# Optimizing a nanobody against a pyridoxamine 5'-phosphate oxidase family protein

The most distinctive residue of this binding site was a strand arginine, whose long, positively charged side chain can pair with an acid on a binder. It belongs to a pyridoxamine 5'-phosphate oxidase family protein from Actinomycetota, targeted here with a nanobody. Every structure here was predicted, and every outcome was computed from how the predicted interfaces scored; nothing was measured.

Target sequence: MSIQIALEDLVELAPEYGPSAYAVVGTDAGPPRITHSPVTFTPHGELVVDIGRSSHRALAERPALALLWPATNEQSMSLIVDCEVVGSLDLDDGGEVRLRPTGAVRHRPA

Starting nanobody sequence: EVQLVESGGGVVQPGGSLRLSCVASRITISDRFVAWYRQTPGNQRDWLATIFDNGNAVYADSVKGRFTVSRDNAKNTVYLQMNSLRPEDTALYYCRDPLYDYWGQGTLVTVSS

In silico complex, binder last:
């Protein structure tokens, strides 16, 4: 079960979650790429994730990803934020990617 | 129904230039990502370039420096400017909205002496 989160509330919610999330980046074939990556919330409602070159190349073809902060215990909820890429990518070196959130939910553990 | 329509393909000599257009209908492509691909018979589509909602673009190494993507939001159109064309650029060229997976039918480019 998911609880929708207003995008404007993400900055206030961020202190409840750690500085890293699982970045889930789709690929054209095979399983998505998943990495545990540093994430920063900006004051103006964007996010910054630090991810590798292969994720940048996947995003060049499909510039969307999801970020997952897992629940820390049975009483807490996971945070899932859907994002689109803002700005540009570095296909040679990877590194930081700026993201605009497009949807956010808190997810109750099954 | 949403359509992307490519145009501007044709026959050109090596070293020549062409500009392809991708016109969207029933969606507004401002603030959208648009990608260009090409395909030769018997092969997978090759990604060439993606233009972001802010107008910046990234390019595959094979076309970097020769191809440029731009957009005209007033015309609901994205362009692929192709310069210094080579015979290996001969292909069917497609535009794509990668977030909603809309594809055009393609426009044929032939580079031949």
């Amino acid at each position: 079960m998911s609880i929708q989160i207003a995008l404007e509330d993400l900055v206030e919610l961020a202190p409840e979650y750690g500085p890293s999330a699982y970045a889930v980046v789709g690929t054209d074939a095979g399983p998505p790429r998943i990495t545990h990556s540093p994430v920063t919330f900006t004051p103006h409602g964007e996010l910054v994730v630090d991810i590798g070159r292969s994720s940048h190349r996947a995003l060049a073809e499909r510039p969307a990803l999801a970020l997952l902060w897992p629940a820390t215990n049975e009483q807490s909820m996971s945070l899932i934020v859907d994002c689109e890429v803002v700005g540009s990518l570095d296909l040679d070196d990877g590194g930081e990617v700026r993201l605009r959130p497009t949807g956010a939910v808190r997810h109750r553990p099954a | 129904e949403v359509q992307l329509v490519e145009s501007g393909g044709g026959v050109v000599q090596p070293g020549g230039s062409l500009r392809l257009s991708c016109v969207a209908s029933r969606i507004t492509i401002s603030d959208r990502f648009v990608a260009w691909y090409r395909q030769t018979p018997g092969n997978q589509r090759d990604w060439l370039a993606t233009i972001f909602d802010n107008g910046n673009a990234v390019y595959a190494d094979s076309v970097k420096g020769r191809f440029t993507v731009s957009r005209d939001n007033a015309k609901n159109t994205v362009y692929l400017q192709m310069n210094s064309l080579r015979p290996e650029d001969t292909a069917l060229y497609y535009c794509r909205d990668p977030l909603y997976d809309y594809w055009g039918q393609g426009t044929l480019v032939t580079v031949s002496s």

Numbering runs sequentially along each chain, so the nanobody's numbers follow no antibody scheme. The arginine is the target's R100, with R98 close by in sequence. Around them the target offered a greasy strand and loop surface (V85, V86, G87, L89, L91), a loop proline (P63), and a helix end (A60, E61). Its acids E84 and D92 lay nearby.

In the starting model, the binder's D53 in CDR2 formed a salt bridge with R100, while F52 packed against G87, S88 and L89. Framework residues Y37 and W47 held the helix end, and P98 and L99 in CDR3 covered P63. This design was the first baseline; each variant below was compared with the best design so far.

## 1. D53E

If D53E was made, the binder was predicted to bind the target much worse, so the baseline stayed. In CDR2, D53 had paired with the target's R100. Glutamate keeps the negative charge but is one carbon longer, and the model no longer settled on a trustworthy placement. The added length may have disturbed a close-fitting pair.

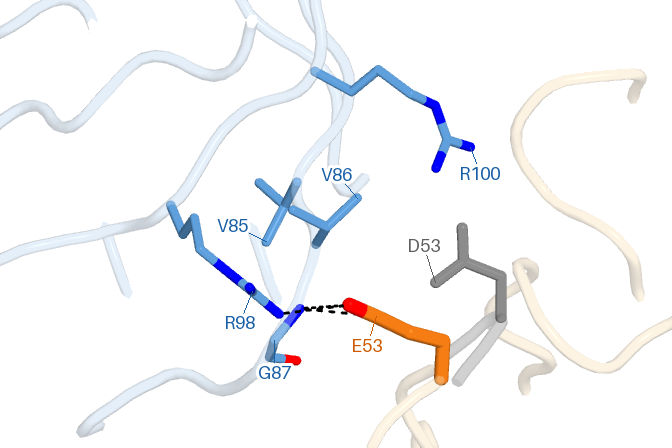
Close-up of D53E, with the old side chain in gray, the new one in orange, and target residues V85, V86, G87, R98 and R100 in blue. Only one of the repeated predictions is pictured each time, with dashes for its possible hydrogen bonds; the text goes by what most predictions agree on, which may be fewer bonds.

## 2. N54D

Swapped into the baseline, the N54D edit was predicted to impair binding to the target, and it was not kept. Both the old asparagine and the new aspartate, in CDR2, made only marginal contact with the target's G87. Elsewhere, the binder's V58 gained packing on L89. These contacts did not explain the loss.

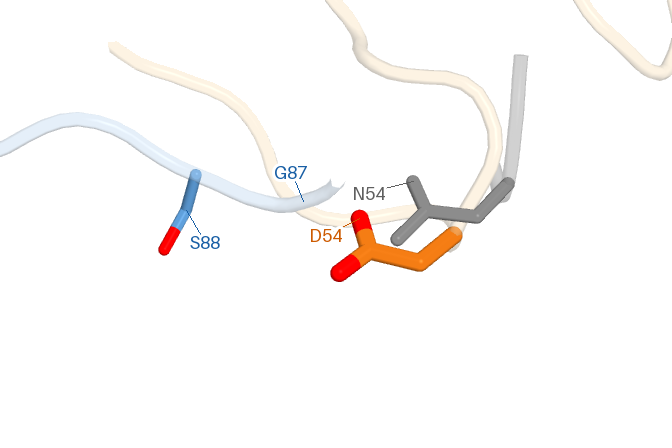
Close-up of N54D, with target residues G87 and S88.

## 3. L99N

With L99N, the predicted affinity of the binder for the target fell sharply, and the baseline was unchanged. L99, in CDR3, had packed on the target's P63 and E84. The variant gave no reliable pose. Asparagine is polar, so it probably made a poor substitute for a greasy side chain against the proline.

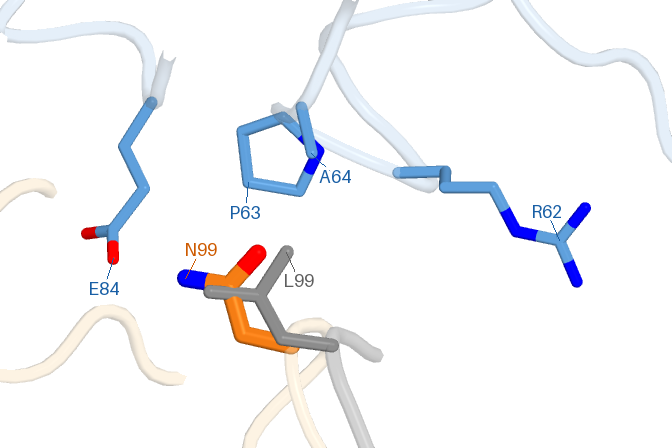
Close-up of L99N, with target residues R62, P63, A64 and E84.

## 4. P98L

It would seem that P98L left predicted affinity for the target far lower; P98 was retained. This CDR3 proline had packed on the target's P63, and its backbone had hydrogen-bonded to R62. With leucine, the predicted placement became unreliable. Leucine is greasy too, so hydrophobicity alone was not enough; proline's rigidity may have helped to hold the loop.

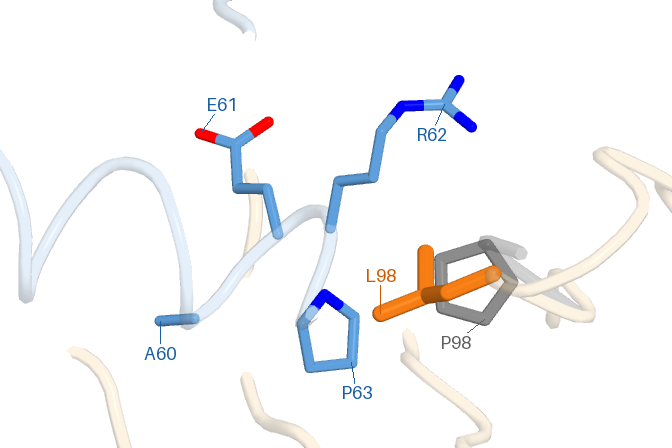
Close-up of P98L, laid onto the earlier design's pose, with target residues A60, E61, R62 and P63.

## 5. Y59H

As a result of Y59H, predicted affinity decreased, and the edit was dropped. Y59 sits late in CDR2, where both tyrosine and histidine only grazed the target's L91. The binder's V58 gained packing on L89, while D53 came near E84, an acid close to an acid. The contacts gave no clear reason for the drop.

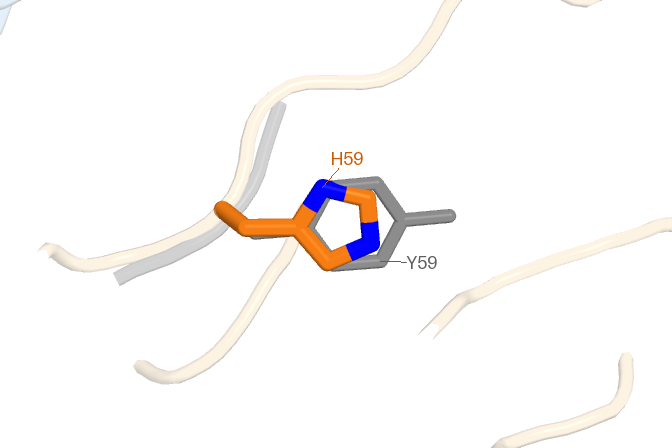
Close-up of Y59H, where no target residue is close enough to be drawn.

## 6. F33L

If F33L was made, the binder was predicted to bind the target much worse, leaving the baseline in place. F33, in CDR1, had packed on the target's P63 and E84. Leucine is also greasy, but smaller and not aromatic, and the complex lost its dependable pose. The contacts alone did not show why this modest change cost so much.

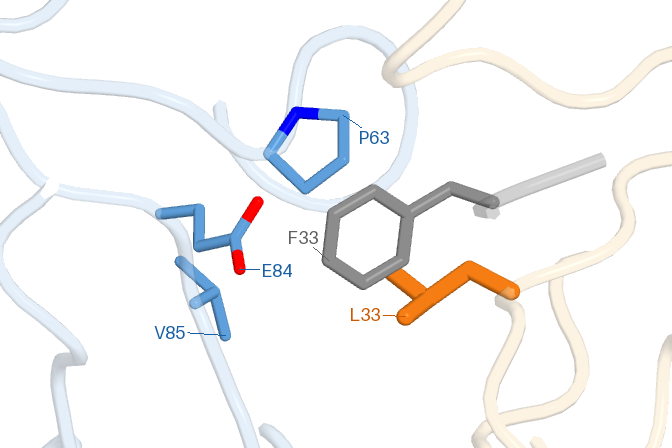
Close-up of F33L, with target residues P63, E84 and V85.

## 7. Y59E

Swapped into the baseline, the Y59E edit was predicted to impair binding to the target, and Y59 remained. As with histidine, the new side chain kept only a marginal contact with the target's L91. An acid gains little from a greasy leucine, but so slight a contact could not account for the result with confidence.

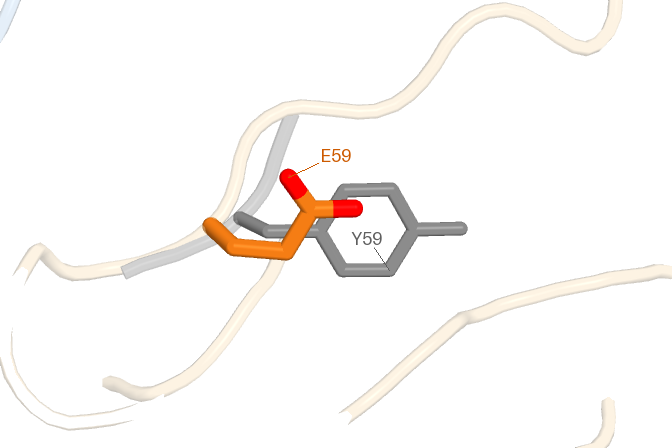
Close-up of Y59E, where no target residue is close enough to be drawn.

## 8. L99Y

With L99Y, the predicted affinity of the binder for the target fell by a large margin, and the edit was not carried forward. The original CDR3 leucine had packed on the target's P63 and E84; with tyrosine, no credible placement emerged. Tyrosine is larger and carries a polar hydroxyl, so it may have been too bulky for the space that leucine filled.

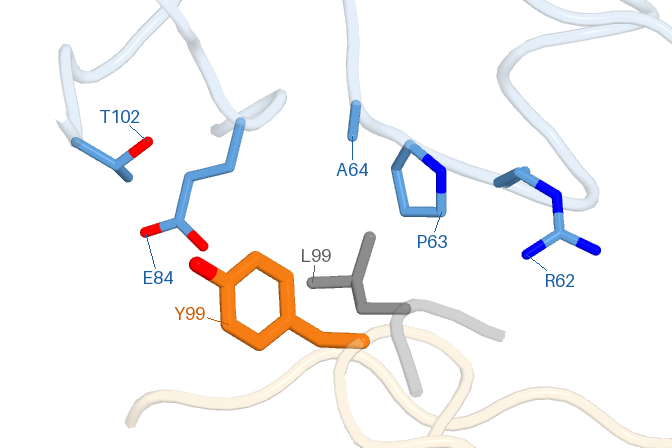
Close-up of L99Y, with target residues R62, P63, A64, E84 and T102.

## 9. N54Y

It would seem that N54Y left predicted affinity for the target about where it was, and the baseline was kept. In CDR2, asparagine's faint contact with the target's G87 gave way to tyrosine packing on V86. Meanwhile, the binder's D53 came near E84. The new packing may have been offset by that pairing of like charges.

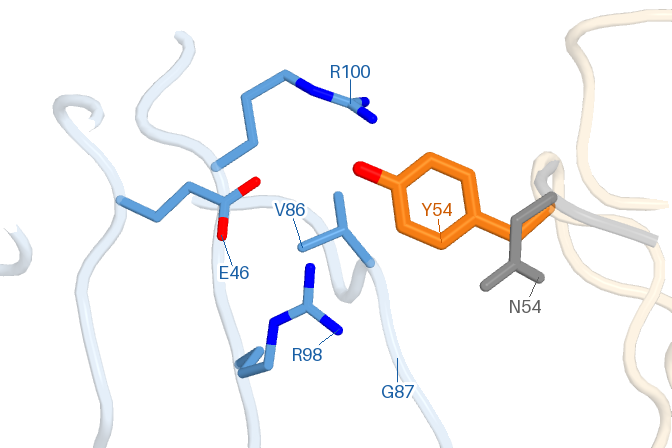
Close-up of N54Y, with target residues E46, V86, G87, R98 and R100.

## 10. N56G

As a result of N56G, predicted affinity roughly held, so the edit was not adopted. N56, also in CDR2, had only brushed the target's G87. Glycine, with no side chain beyond a hydrogen, made no lasting contact. There was probably little to lose at this position in this pose.

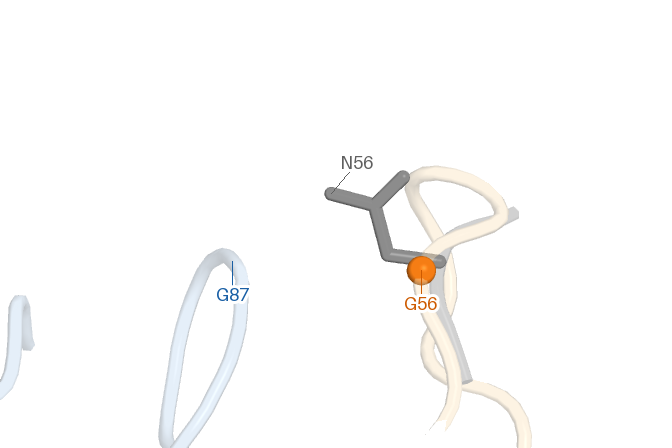
Close-up of N56G, with target residue G87.

## 11. F33W

If F33W was made, the binder was predicted to bind the target much worse, and F33 stayed. Phenylalanine had packed on the target's P63 and E84 from CDR1. Tryptophan is aromatic as well, but larger, and the model could not place the variant with confidence. The extra bulk may not have fitted.

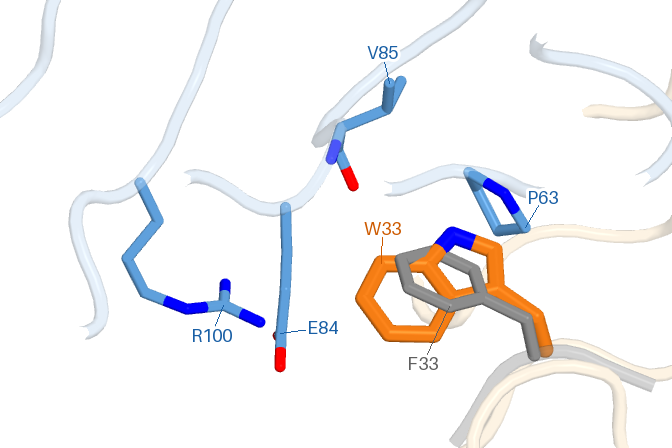
Close-up of F33W, with target residues P63, E84, V85 and R100.

## 12. T50F

Swapped into the baseline, the T50F edit was predicted to impair binding to the target severely, and it was rejected. T50, at the start of CDR2, had used its side chain to hydrogen-bond to the backbone of the target's A60. Phenylalanine's side chain cannot form that bond and is much bulkier. Either difference could explain why no firm pose resulted.

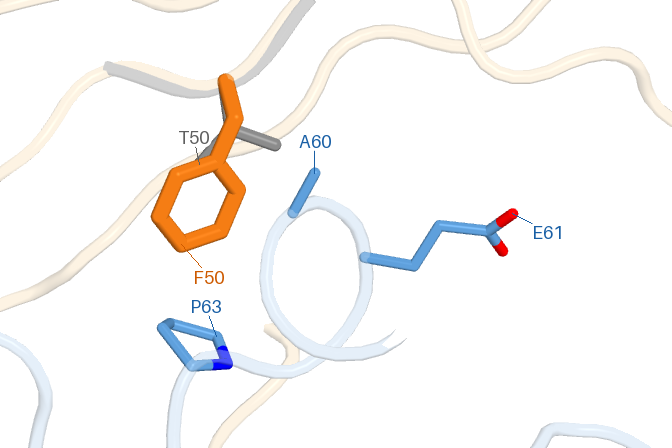
Close-up of T50F, laid onto the earlier design's pose, with target residues A60, E61 and P63.

## 13. F33S

With F33S, the predicted affinity of the binder for the target rose, and this variant became the new baseline. Serine made only light contact with the target's P63 and V85, in place of phenylalanine's packing on P63 and E84. Other CDR residues gained: the backbone of D31 hydrogen-bonded to R100, while D53 packed on V86 and its side chain hydrogen-bonded to the backbone of G87. L99 lost its packing on P63, and D61 was no longer close to the like-charged D92. The small, polar serine may have let the loops settle differently, though small size alone cannot be the rule, since leucine is also smaller than phenylalanine.

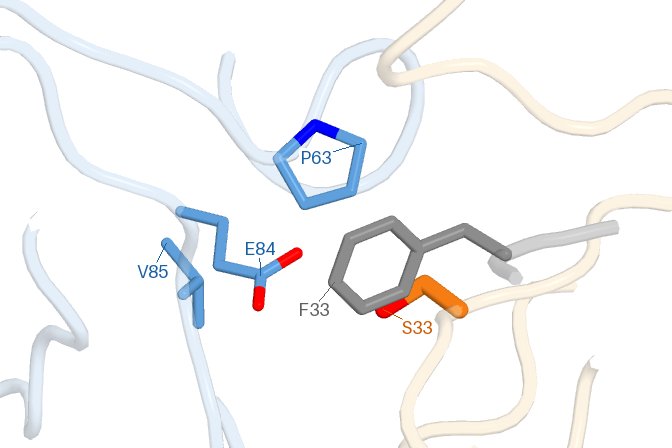
Close-up of F33S, with target residues P63, E84 and V85.

## 14. N54G

It would seem that N54G left predicted affinity for the target much where it was, and the S33 baseline stood. In that baseline, N54 packed on the target's G87 and its side chain hydrogen-bonded to the G87 backbone; glycine only touched V86. The binder's D53 and N56 also lost hydrogen bonds to the G87 backbone, and R96 moved away from the like-charged R62. F52 and L99 gained packing on P63, which may have balanced the losses.

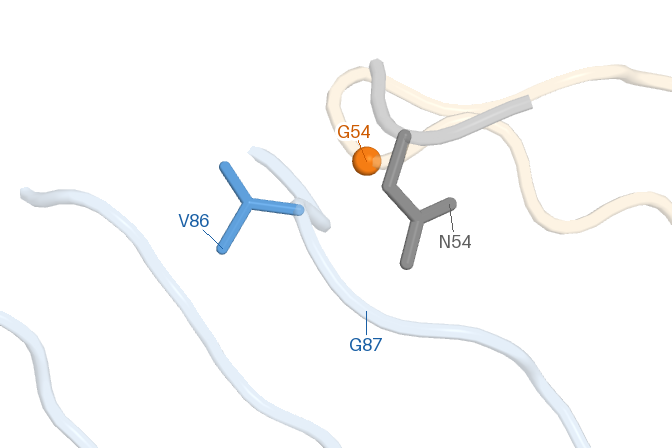
Close-up of N54G, with target residues V86 and G87.

## 15. F52Q/P98I

As a result of F52Q/P98I, predicted affinity decreased greatly, and neither edit was kept. F52 had packed on the target's V85, G87, S88 and L89; glutamine packed on E61 instead. P98 had packed on P63 with a backbone hydrogen bond to R62; isoleucine packed on A60 and P63. The whole binder had shifted to a different pose. Polar glutamine probably suited the greasy strand poorly, but the two edits could not be separated.

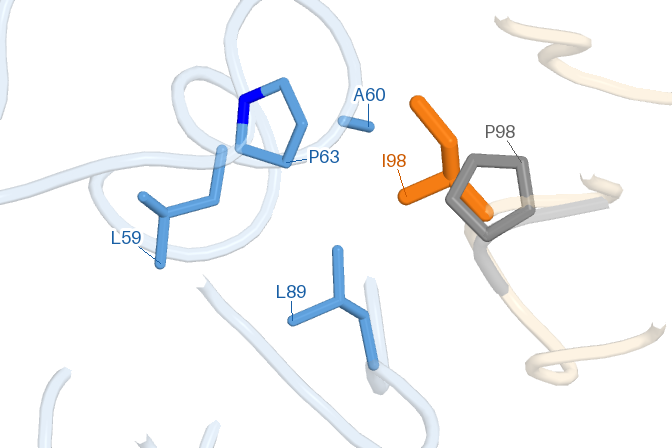
Close-up of P98I, with the old binder laid onto the new pose and target residues L59, A60, P63 and L89.

## 16. D53E/N54D

If D53E/N54D was made, the binder was predicted to bind the target better, and both edits entered the baseline. E53 kept D53's packing on V86 and salt bridge with R100, but lost the hydrogen bond to the G87 backbone. D54 still packed on G87 and gained a salt bridge with R98, a backbone-to-backbone hydrogen bond with V86, and a side-chain bond to the backbone of S88. The binder's R96 also bonded to the backbone of E61, while N56 lost its bond to G87. A second acid-arginine pair may have helped. Each edit alone had been predicted to do worse, but in the original F33 design, so their separate shares here remained unknown.

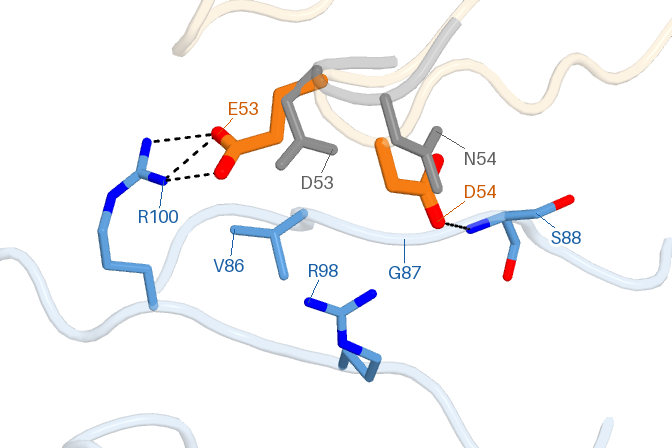
Close-up of D53E/N54D, with target residues V86, G87, S88, R98 and R100.

## 17. N56D

Swapped into the baseline, the N56D edit was predicted to leave binding to the target about the same, so N56 remained. Asparagine had packed on the target's S88, which aspartate only touched. The neighboring D54 also lost its hydrogen bond to the S88 backbone. These modest losses had no visible effect on the prediction, and the contacts did not show what made up for them.

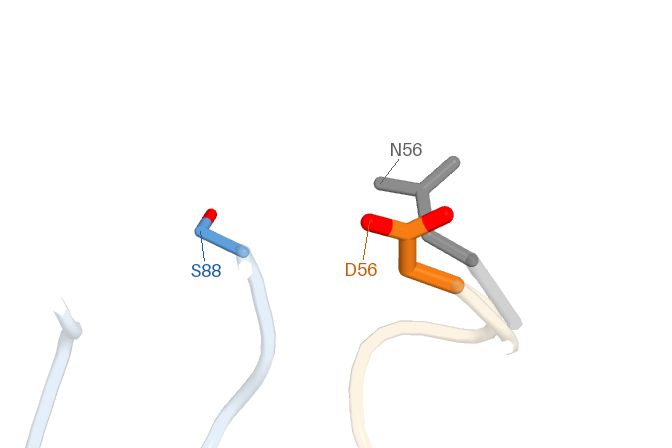
Close-up of N56D, with target residue S88.

## 18. F52L

With F52L, the predicted affinity of the binder for the target rose, and the edit was carried forward. Leucine kept the packing on the target's V85, G87 and L89, giving up only S88. Around it, D54 shifted its packing from G87 to V86 and lost its bond to the S88 backbone, and N56 stopped packing on S88. The binder's E53 and D61 came near the like-charged E84 and D92. Leucine's smaller, still greasy side chain may have fitted better, but the contacts did not account for the gain.

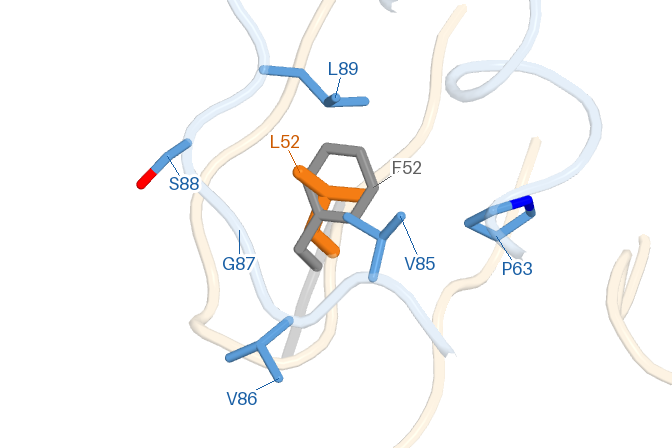
Close-up of F52L, with target residues P63, V85, V86, G87, S88 and L89.

## 19. L52E/E53D

It would seem that L52E/E53D left predicted affinity for the target far lower, and the baseline kept L52 and E53. L52 had packed on the target's V85, G87 and L89, while E53 had paired with R100, and the variant reached no secure pose. A charged glutamate was probably a poor match for V85 and L89, though the paired edits prevented a firm assignment.

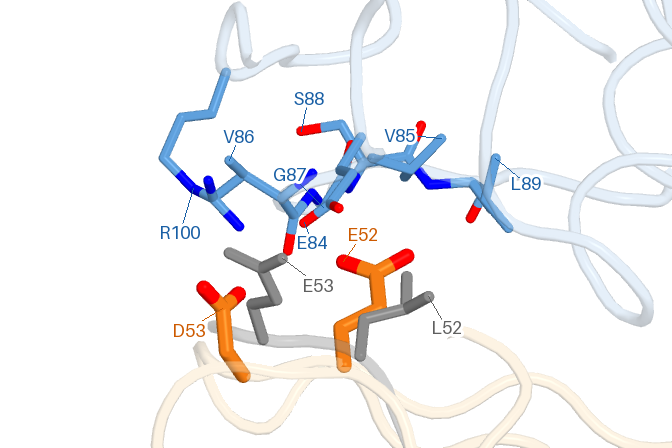
Close-up of L52E/E53D, laid onto the earlier design's pose, with target residues E84, V85, V86, G87, S88, L89 and R100.

## The final design

The best design overall combined F33S, F52L, D53E and N54D. It was predicted to bind far better than the starting nanobody, with a confidently modelled interface.

Final nanobody sequence: EVQLVESGGGVVQPGGSLRLSCVASRITISDRSVAWYRQTPGNQRDWLATILEDGNAVYADSVKGRFTVSRDNAKNTVYLQMNSLRPEDTALYYCRDPLYDYWGQGTLVTVSS

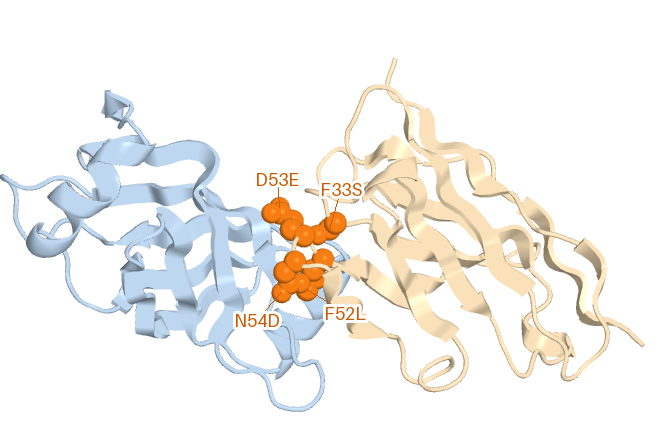
The whole final complex, with the target in pale blue, the binder in pale orange, and the side chains that differ from the start shown as orange spheres.

## What this target wants from a binder

The predictions favored a CDR2 that pairs acids with the target's arginines and lays a greasy side chain on its strand. In the final model, E53 paired with R100 and D54 with R98. That acidic pair was favored only as a joint edit in the S33 background, so neither acid should be assumed to help alone. Position 52 favored a hydrophobic residue over V85, G87 and L89, with leucine ahead of phenylalanine. Polar or charged replacements there fared badly, but always alongside a second edit.

T50 should keep its small side chain and its hydrogen bond to the backbone of A60; bulky phenylalanine was strongly disfavored. In CDR3, L99 was best left as leucine, since both polar asparagine and larger tyrosine were predicted to be much worse. P98 was also best kept: leucine failed alone, and isoleucine failed in a paired variant. Y37 and W47, never varied, continued to hold the helix end around A60 and E61.

At position 33, the predictions favored small, polar serine over phenylalanine, and disfavored leucine and tryptophan. Position 56 tolerated glycine and aspartate without clear benefit, whereas Y59 was better left alone despite its slight contact. The main things to avoid were bulk at 50 and 99, lost hydrophobicity at 99 and probably at 52, and needless acids beside the target's own E84 and D92.